The target is a Planctomycetia protein of the RelE/ParE family, a group of toxins from type II toxin-antitoxin systems. The binder is a nanobody of 125 residues, numbered sequentially along its chain rather than by an antibody scheme.

Target sequence, possibly one domain of the full protein: MFEYEWLEPILDKLTRIYVSLDVPSRDRMAGAVEGFNARLASEPLDVGESRVGGYRVAFVSVLMITFHVNLTTRRVRVTDVIRFGR

Starting nanobody: QVQLVESGGGLVQTGGSLRLSCAASGRTSSIGAMGWFRQAPGKEREFVSSIRWSTGSTFYANSVKGRFTISRDNAKNTVYLQMNSLKAEDTAVYYCAAGGPNALFPLLERNYRYWGQGTQVTVSS

The predicted pose of the binder on its target:
Amino acid sequence: MFEYEWLEPILDKLTRIYVSLDVPSRDRMAGAVEGFNARLASEPLDVGESRVGGYRVAFVSVLMITFHVNLTTRRVRVTDVIRFGR
Amino acid sequence: QVQLVESGGGLVQTGGSLRLSCAASGRTSSIGAMGWFRQAPGKEREFVSSIRWSTGSTFYANSVKGRFTISRDNAKNTVYLQMNSLKAEDTAVYYCAAGGPNALFPLLERNYRYWGQGTQVTVSS
């Protein structure tokens, strides 16, 4: 329903966080992010908390993910990711 | 539909070098990442190295860092794995793999949809 995309620098940032984790934690984070992407594709406005300008923030596994929802184009863009938890 | 053909495997002495190649053909514009995995007898297939096509960023398993180098030739849709300082534990079938544009985790096997048939690398003492 929605097209989602992770910006290229953010994909590399996500990978750097992934490699910083031990193997069991990597698998759990990867699964959580895959589930997050599925939710962005179907119901992005039910994901996370709204911010100004169509931006939203979600906490997914050890990550804080910032994304923008454009309802007119039905596009979601992940614009930042940082490691938040342990 | 992407076809991957590996080459460059063989028998080599400990401390030696080999260079693996993997040529992609077919719908290559859909490739977002390419990489190498290996499987030794009785072991699970494991990640070796990968390259994200859009950024050129490279990734390595800890066991091969400093010894293996992945590179690519953009014009030929080909990736290479230069393997130096080879050890007996590097003996395995090496598989080339390719993932789509949203290959979020270039180290993760399930992000790779297309696979070559594998090439044997044997490191003898």

The site is mostly helical, spanning target residues E8 to V19 and R26 to N37, with E5 and W6 on an adjoining strand. The nanobody's CDR2 loop faces the target's acidic E8 and D12, while CDR3 covers a hydrophobic patch that includes L11, L14, Y18 and V33. All structures and outcomes here are predicted by a model, not measured in an experiment. Each mutant is made from, and compared with, the best design so far, called the incumbent.

## Mutant 1: positions 53 and 57

The nanobody changes W to F at position 53 and S to A at position 57. W53 has no steady target contact, while S57 hydrogen bonds to target D12. The mutant ranks far lower than the starting design. It cannot be placed reliably on the target, so neither change can be singled out.

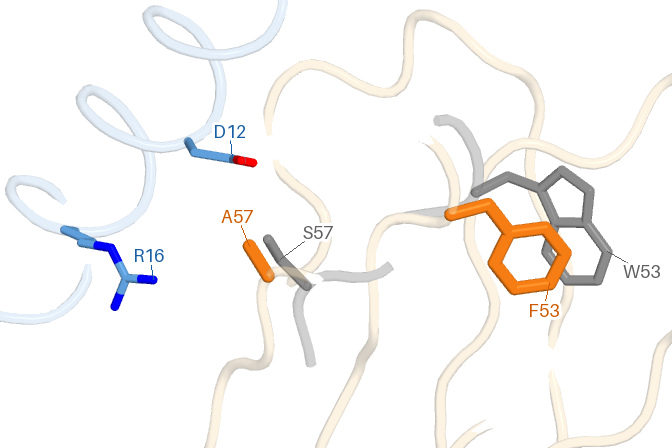
W to F at position 53 and S to A at position 57 near target D12 and R16, with old side chains gray, new ones orange and target residues blue. Each close-up shows one of several predicted models, with close polar atoms joined by dashes; some don't hold up in repeat predictions, and the text doesn't count them.

## Mutant 2: positions 57 and 104

S to Q at position 57 replaces the same partner of target D12, and L to M at position 104 replaces a leucine resting on target W6 and L11. Predicted binding is reduced. M104 keeps those contacts and adds target V33, but Q57 only grazes D12 and T15, and the binder's T55 loses its hydrogen bond and packing with D12. The longer glutamine may unsettle CDR2.

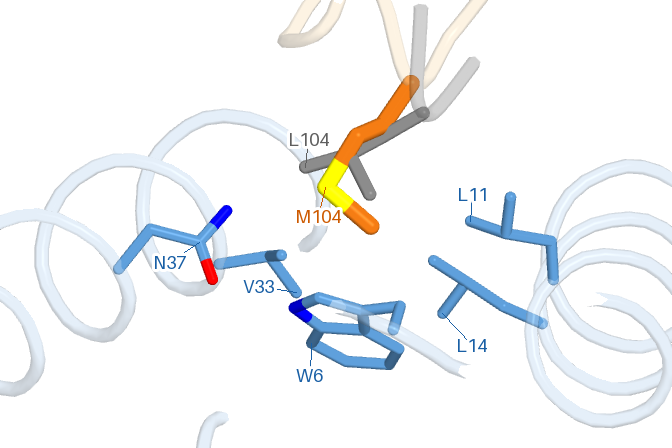
L to M at position 104, among target W6, L11, L14 and V33.

## Mutant 3: positions 102 and 111

The changes are N to Q at position 102 and N to E at position 111, where the asparagines merely brush target Y4 and E34, respectively. This mutant ranks far higher and becomes the incumbent.

Q102 lies against target E5 and hydrogen bonds to the backbone of W6. The binder's L104 gains packing with target L14 and V33, and its backbone bonds to T15. Glutamine's extra reach plausibly ties CDR3 to the strand and seats the loop better, although the changes are not tested separately. The gain comes despite E111 sitting near the like charge of target E34, and despite binder R110 losing its salt bridge to target D27.

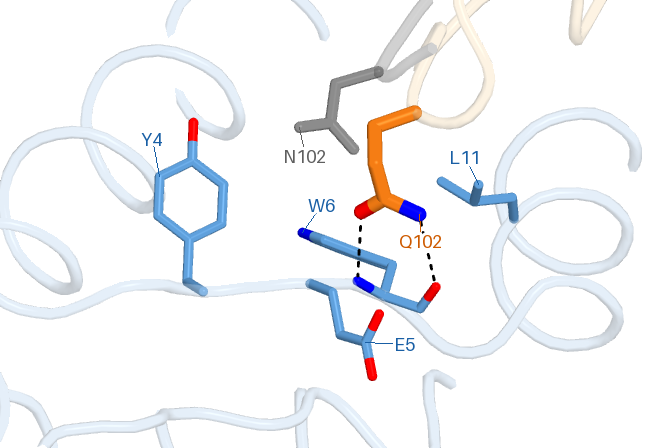
N to Q at position 102, beside target Y4, E5, W6 and L11.

## Mutant 4: positions 52, 55 and 107

This mutant combines R to I at position 52, T to R at position 55 and L to V at position 107. R52 touches target L11, forms a salt bridge with D12 and hydrogen bonds to T15. T55 meets target E8 and bonds to D12, and L107 covers target Y18 and V19. Predicted binding is greatly reduced, and no dependable complex emerges. Replacing polar partners of D12 is a plausible cause.

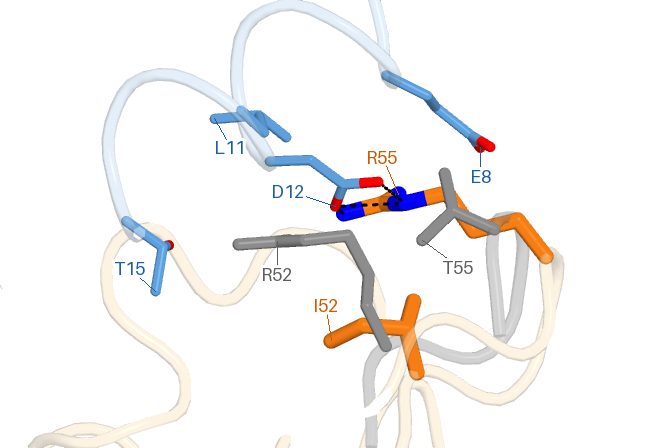
R to I at position 52 and T to R at position 55, near target E8, L11, D12 and T15.

## Mutant 5: positions 104 and 105

L to M at position 104 is paired with F to I at position 105. The leucine side chain meets target W6, L14 and V33, and the phenylalanine spans L14, Y18, M29, A30 and V33. The pair ranks lower. M104 lies against target W6 and L11, while I105 reaches only L14 and Y18, suggesting that isoleucine cannot bridge the helices as the ring does.

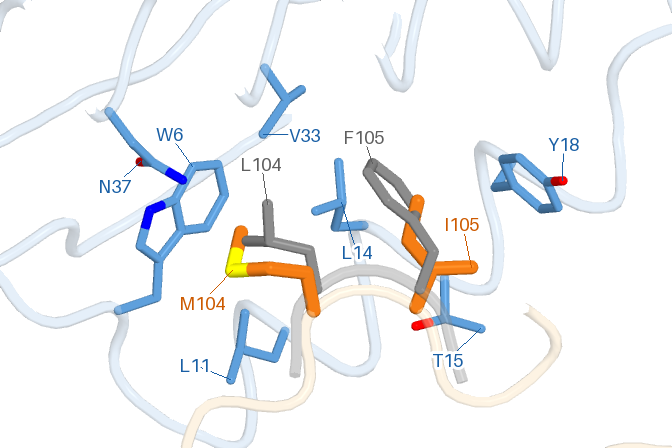
L to M at position 104 and F to I at position 105, with target W6, L14, Y18 and V33.

## Mutant 6: positions 52 and 103

R to M at position 52 replaces the arginine engaging target L11, D12 and T15, and A to Y at position 103 enlarges a residue that skims L11. The result ranks far lower. Y103 hydrogen bonds to target E8, but M52 offers L11 and D12 only packing, and the binder's T55 and Q102 lose their hydrogen bonds. A neutral side chain is probably a poor substitute opposite the aspartate.

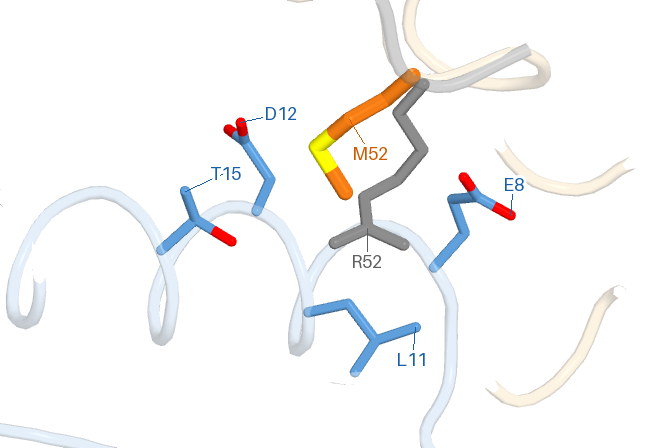
R to M at position 52, facing target E8, L11, D12 and T15.

## Mutant 7: positions 58, 101 and 103

The changes are T to I at position 58, P to R at position 101 and A to M at position 103. T58 makes no lasting contact, and the other two lightly touch target L11. Predicted binding is improved, and all three are carried forward. The contacts hardly differ and do not explain the gain, though R101 now approaches target E8 and might add some electrostatic attraction.

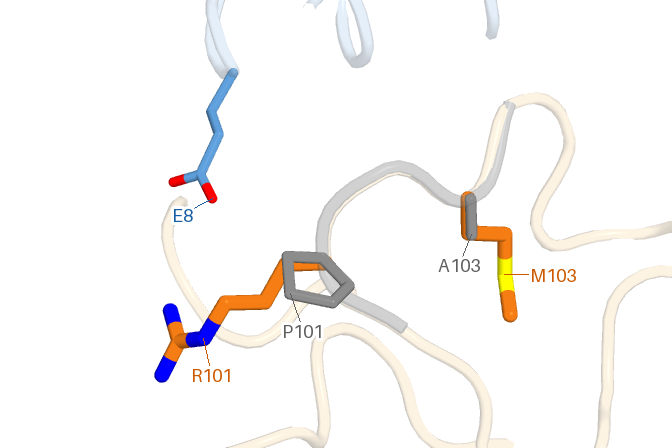
P to R at position 101 and A to M at position 103, near target E8.

## Mutant 8: positions 57 and 102

S to A at position 57 removes the hydroxyl bonded to target D12, and Q to N at position 102 shortens the residue meeting target E5 and W6. The mutant ranks lower. A57 rests on D12, while N102 keeps the bond to the W6 backbone but leans on L11 instead of E5. The binder's L104 also leaves target L14, so the shorter amide may shift CDR3.

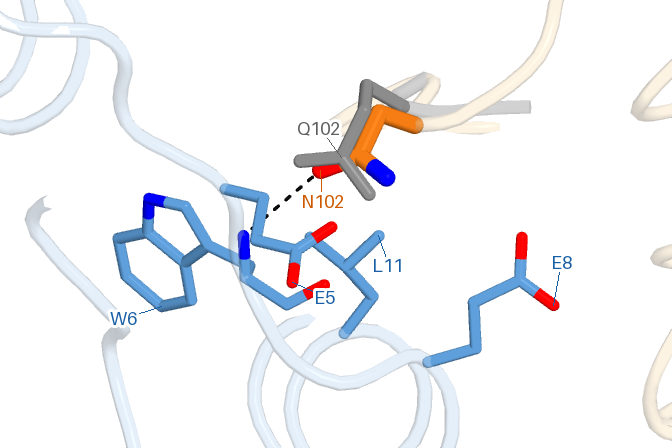
Q to N at position 102, with target E5, W6, E8 and L11.

## Mutant 9: positions 57 and 109

S to A at position 57 again removes a hydrogen bond to target D12, now alongside E to A at position 109, which has no steady contact. This combination ranks higher and becomes the incumbent.

A57 sits against D12, and the binder's T55 and F59 gain contact with target P9 and R16, respectively, while its R52 and L104 lose hydrogen bonds to T15. The serine hydroxyl thus appears dispensable. Shedding a negative charge near an acidic site may help, but the contacts do not establish this.

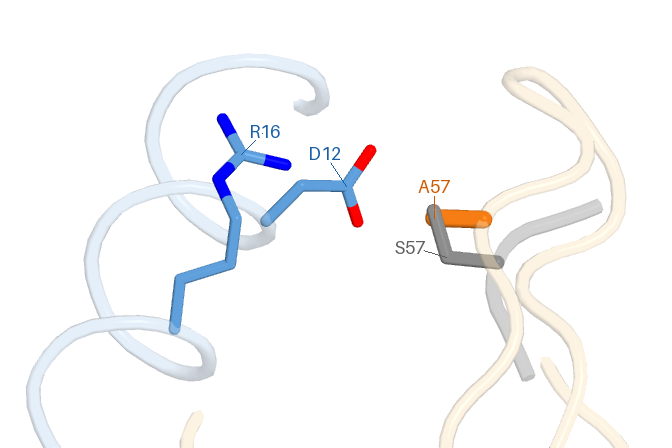
S to A at position 57, beside target D12 and R16.

## Mutant 10: positions 59 and 104

F to Y at position 59 alters a ring lying on target T15 and R16, and L to Y at position 104 alters the contact with W6, L14 and V33. Predicted binding is essentially unchanged, and the incumbent stays. Y59 bonds to the backbone of target D12, and Y104 meets W6, L11, L14 and N37, but binder F105 loses target M29. Gains and losses may cancel.

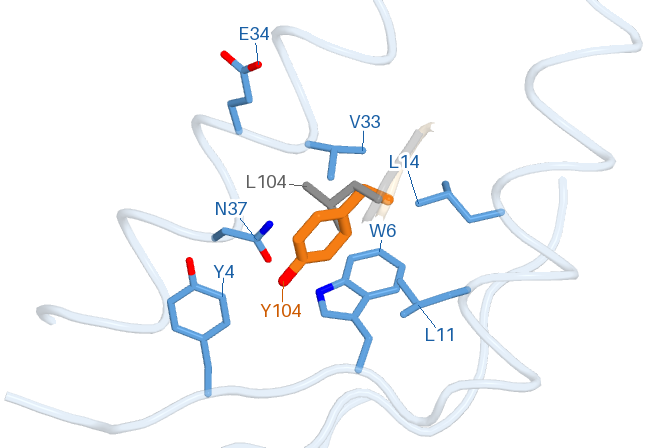
L to Y at position 104, among target W6, L11, L14, V33 and N37.

## Mutant 11: positions 102, 106 and 107

CDR3 changes Q to L at position 102, P to S at position 106 and L to S at position 107. Q102 holds target E5 and W6, P106 rests on T15, and L107 covers Y18 and V19. Predicted binding is sharply reduced. L102 leaves the strand, S106 bonds through its backbone to target T15, and S107 retains only Y18. Losing both the amide and hydrophobic cover probably loosens the loop.

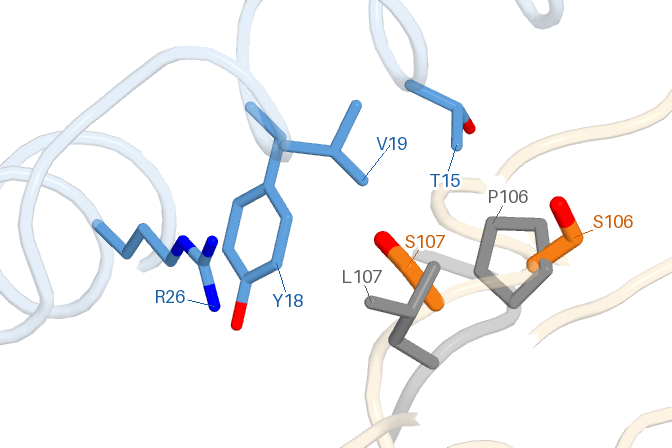
P to S at position 106 and L to S at position 107, near target T15, Y18 and V19.

## Mutant 12: positions 106 and 108

P to R at position 106 and L to P at position 108 replace residues lying against target T15 and Y18, respectively. The mutant ranks far lower, with no reliable binding arrangement. Because proline restricts the backbone, removing one and introducing another may distort CDR3.

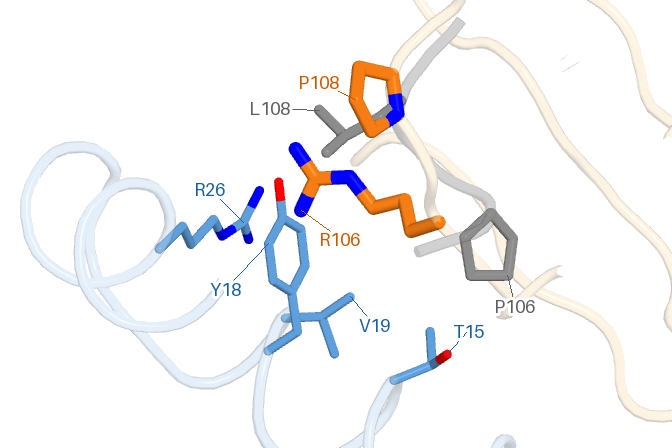
P to R at position 106 and L to P at position 108, laid onto the earlier design's pose beside target T15, Y18, V19 and R26.

## Mutant 13: positions 55 and 108

T to H at position 55 accompanies L to W at position 108. The threonine touches target E8 and P9 and hydrogen bonds to D12, and the leucine touches Y18. Together the changes rank far lower. W108 bonds to target Y18 and reaches A30 and E34, but H55 keeps only P9, and binder L104 loses target L14. The tryptophan's new contacts apparently cannot offset these losses, and its bulk may contribute to them.

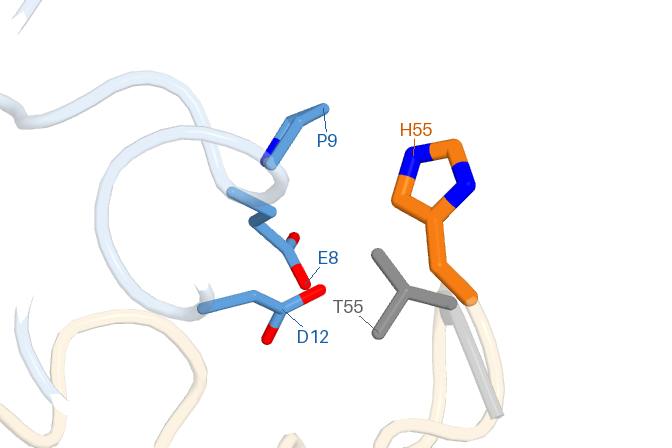
T to H at position 55, with target E8, P9 and D12.

## Mutant 14: positions 105 and 108

F to V at position 105 replaces the ring spanning the target's helices, and L to D at position 108 puts a charge where leucine meets target Y18. A large reduction in predicted binding follows. V105 touches only Y18, D108 makes no steady contact, and binder R110 loses its salt bridge with target E34. The likely cost is poorer burial of the hydrophobic patch.

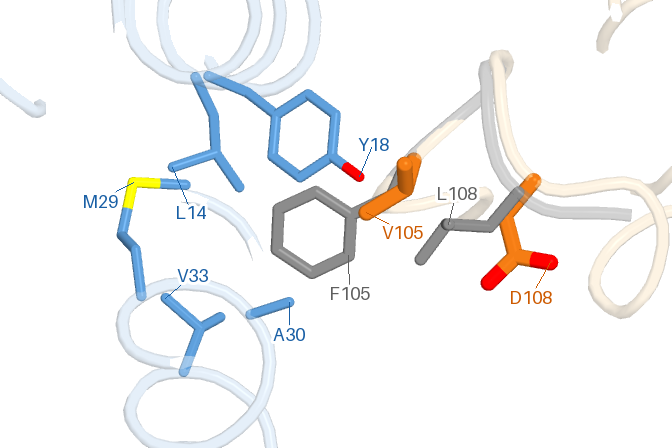
F to V at position 105 and L to D at position 108, with target L14, Y18, M29, A30 and V33.

## Mutant 15: positions 54 and 59

The changes are S to T at position 54, which hydrogen bonds to target E8, and F to E at position 59, which lies on target T15 and R16. The mutant ranks about level with the incumbent and is not kept. T54 preserves the bond to E8, and E59 still touches T15, suggesting that an aromatic ring is optional here.

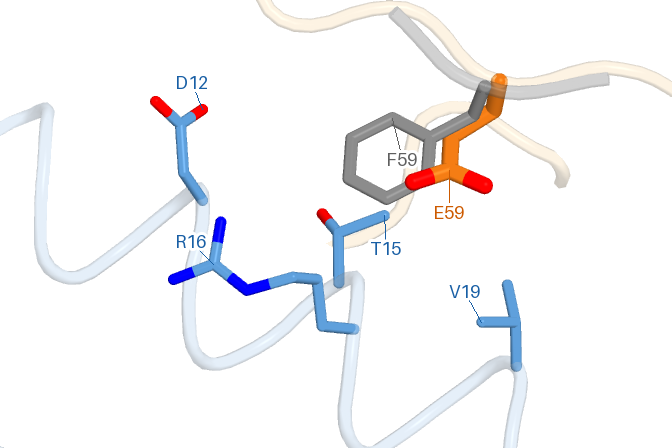
F to E at position 59, near target D12, T15, R16 and V19.

## Mutant 16: positions 101, 103 and 111

This mutant carries R to N at position 101, M to K at position 103 and E to L at position 111. R101 skims target E8 and L11, M103 skims L11, and E111 lies near target E34. It ranks far lower, even though K103 forms a salt bridge with E8 and L111 removes the like-charge pairing. N101 loses contact, and CDR2 gives up some packing on target P9, D12 and R16. The binder may have shifted, but the local contacts do not explain so large a drop.

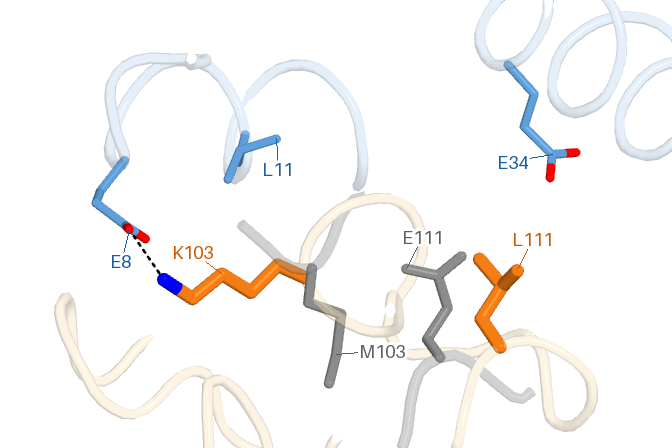
M to K at position 103 and E to L at position 111, with target E8, L11 and E34.

## Mutant 17: positions 33 and 104

A to V at position 33, a CDR1 residue without steady target contact, joins L to P at position 104, where leucine meets the target's W6, L14 and V33. Predicted binding is about the same, so the incumbent remains. The new valine also makes no steady contact, and P104 only brushes the target. Leucine's packing may matter less than it appears, or proline's rigidity may compensate.

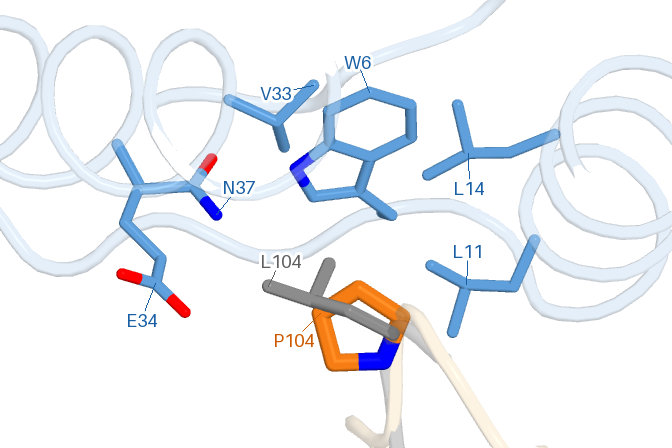
L to P at position 104, among target W6, L11, L14, V33 and N37.

## Mutant 18: positions 52 and 107

R to Q at position 52 replaces the arginine that touches target L11 and pairs with D12, and L to F at position 107 enlarges the residue on target Y18 and V19. The design ranks far lower. F107 keeps those contacts and adds T15, but Q52 disengages, and neighbouring CDR2 residues lose packing. The missing salt bridge is again the likeliest cause.

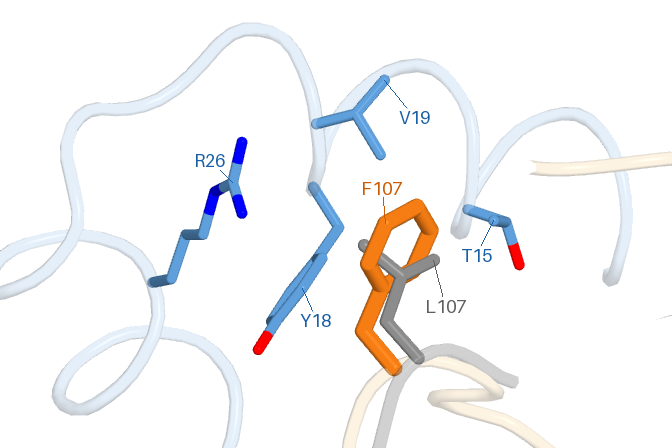
L to F at position 107, beside target T15, Y18, V19 and R26.

## Mutant 19: positions 57, 101 and 108

The changes are A to H at position 57, R to H at position 101 and L to F at position 108. A57 rests on target D12, R101 grazes E8 and L11, and L108 meets Y18. Predicted binding is much reduced. H57 adds a hydrogen bond to target R16 and F108 reaches A30, while binder L104 loses target L14. These contacts leave the drop unexplained, though added bulk or the loss of arginine's charge could contribute.

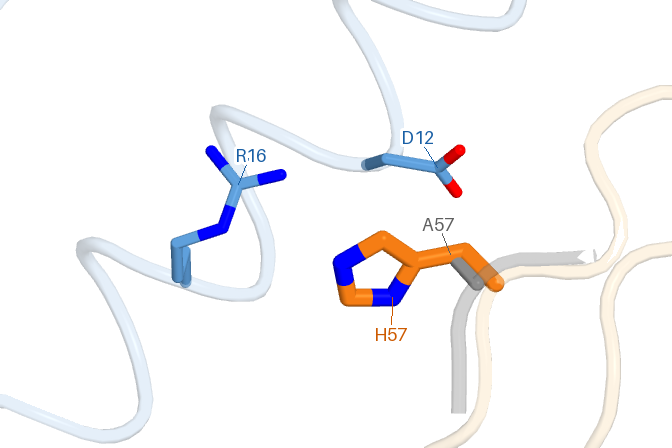
A to H at position 57, near target D12 and R16.

## The final design and what the target favors

The best design is mutant 9, which ranks far higher than the starting nanobody. It carries Q102 and E111 from mutant 3, I58, R101 and M103 from mutant 7, and its own A57 and A109.

Final sequence: QVQLVESGGGLVQTGGSLRLSCAASGRTSSIGAMGWFRQAPGKEREFVSSIRWSTGAIFYANSVKGRFTISRDNAKNTVYLQMNSLKAEDTAVYYCAAGGRQMLFPLLAREYRYWGQGTQVTVSS

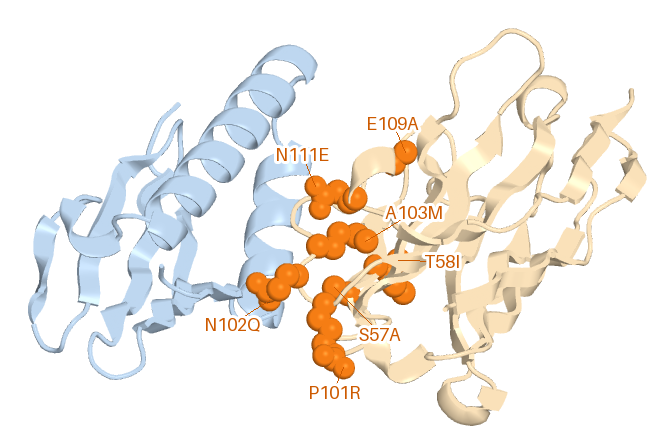
The whole final complex, with the target pale blue, the binder pale orange and side chains that differ from the start as orange spheres.

Because every mutant combines changes, preferences at single positions are inferences. In CDR2, the predictions favor arginine at position 52 and a small hydrogen-bonding threonine at 55, both directed at target D12. In CDR3, they favor glutamine at 102 to reach the target's strand, an aromatic ring at 105 to span its helices, and proline at 106 followed by leucines at 107 and 108 over target T15, Y18 and V19. Binder R110 pairs with target E34, and R101 seems worth keeping despite its faint contact. Positions 54, 59 and 104 tolerate some variation, while 57 fares best when small.

The predictions disfavor removing the charge at position 52, shrinking the ring at 105, moving the CDR3 proline, and placing bulky residues at 55 or 57 or an aromatic or acidic one at 108. Extra hydrogen bonds or salt bridges are not expected to improve binding when they come at the expense of the polar grip on target D12 or the hydrophobic fit between the helices.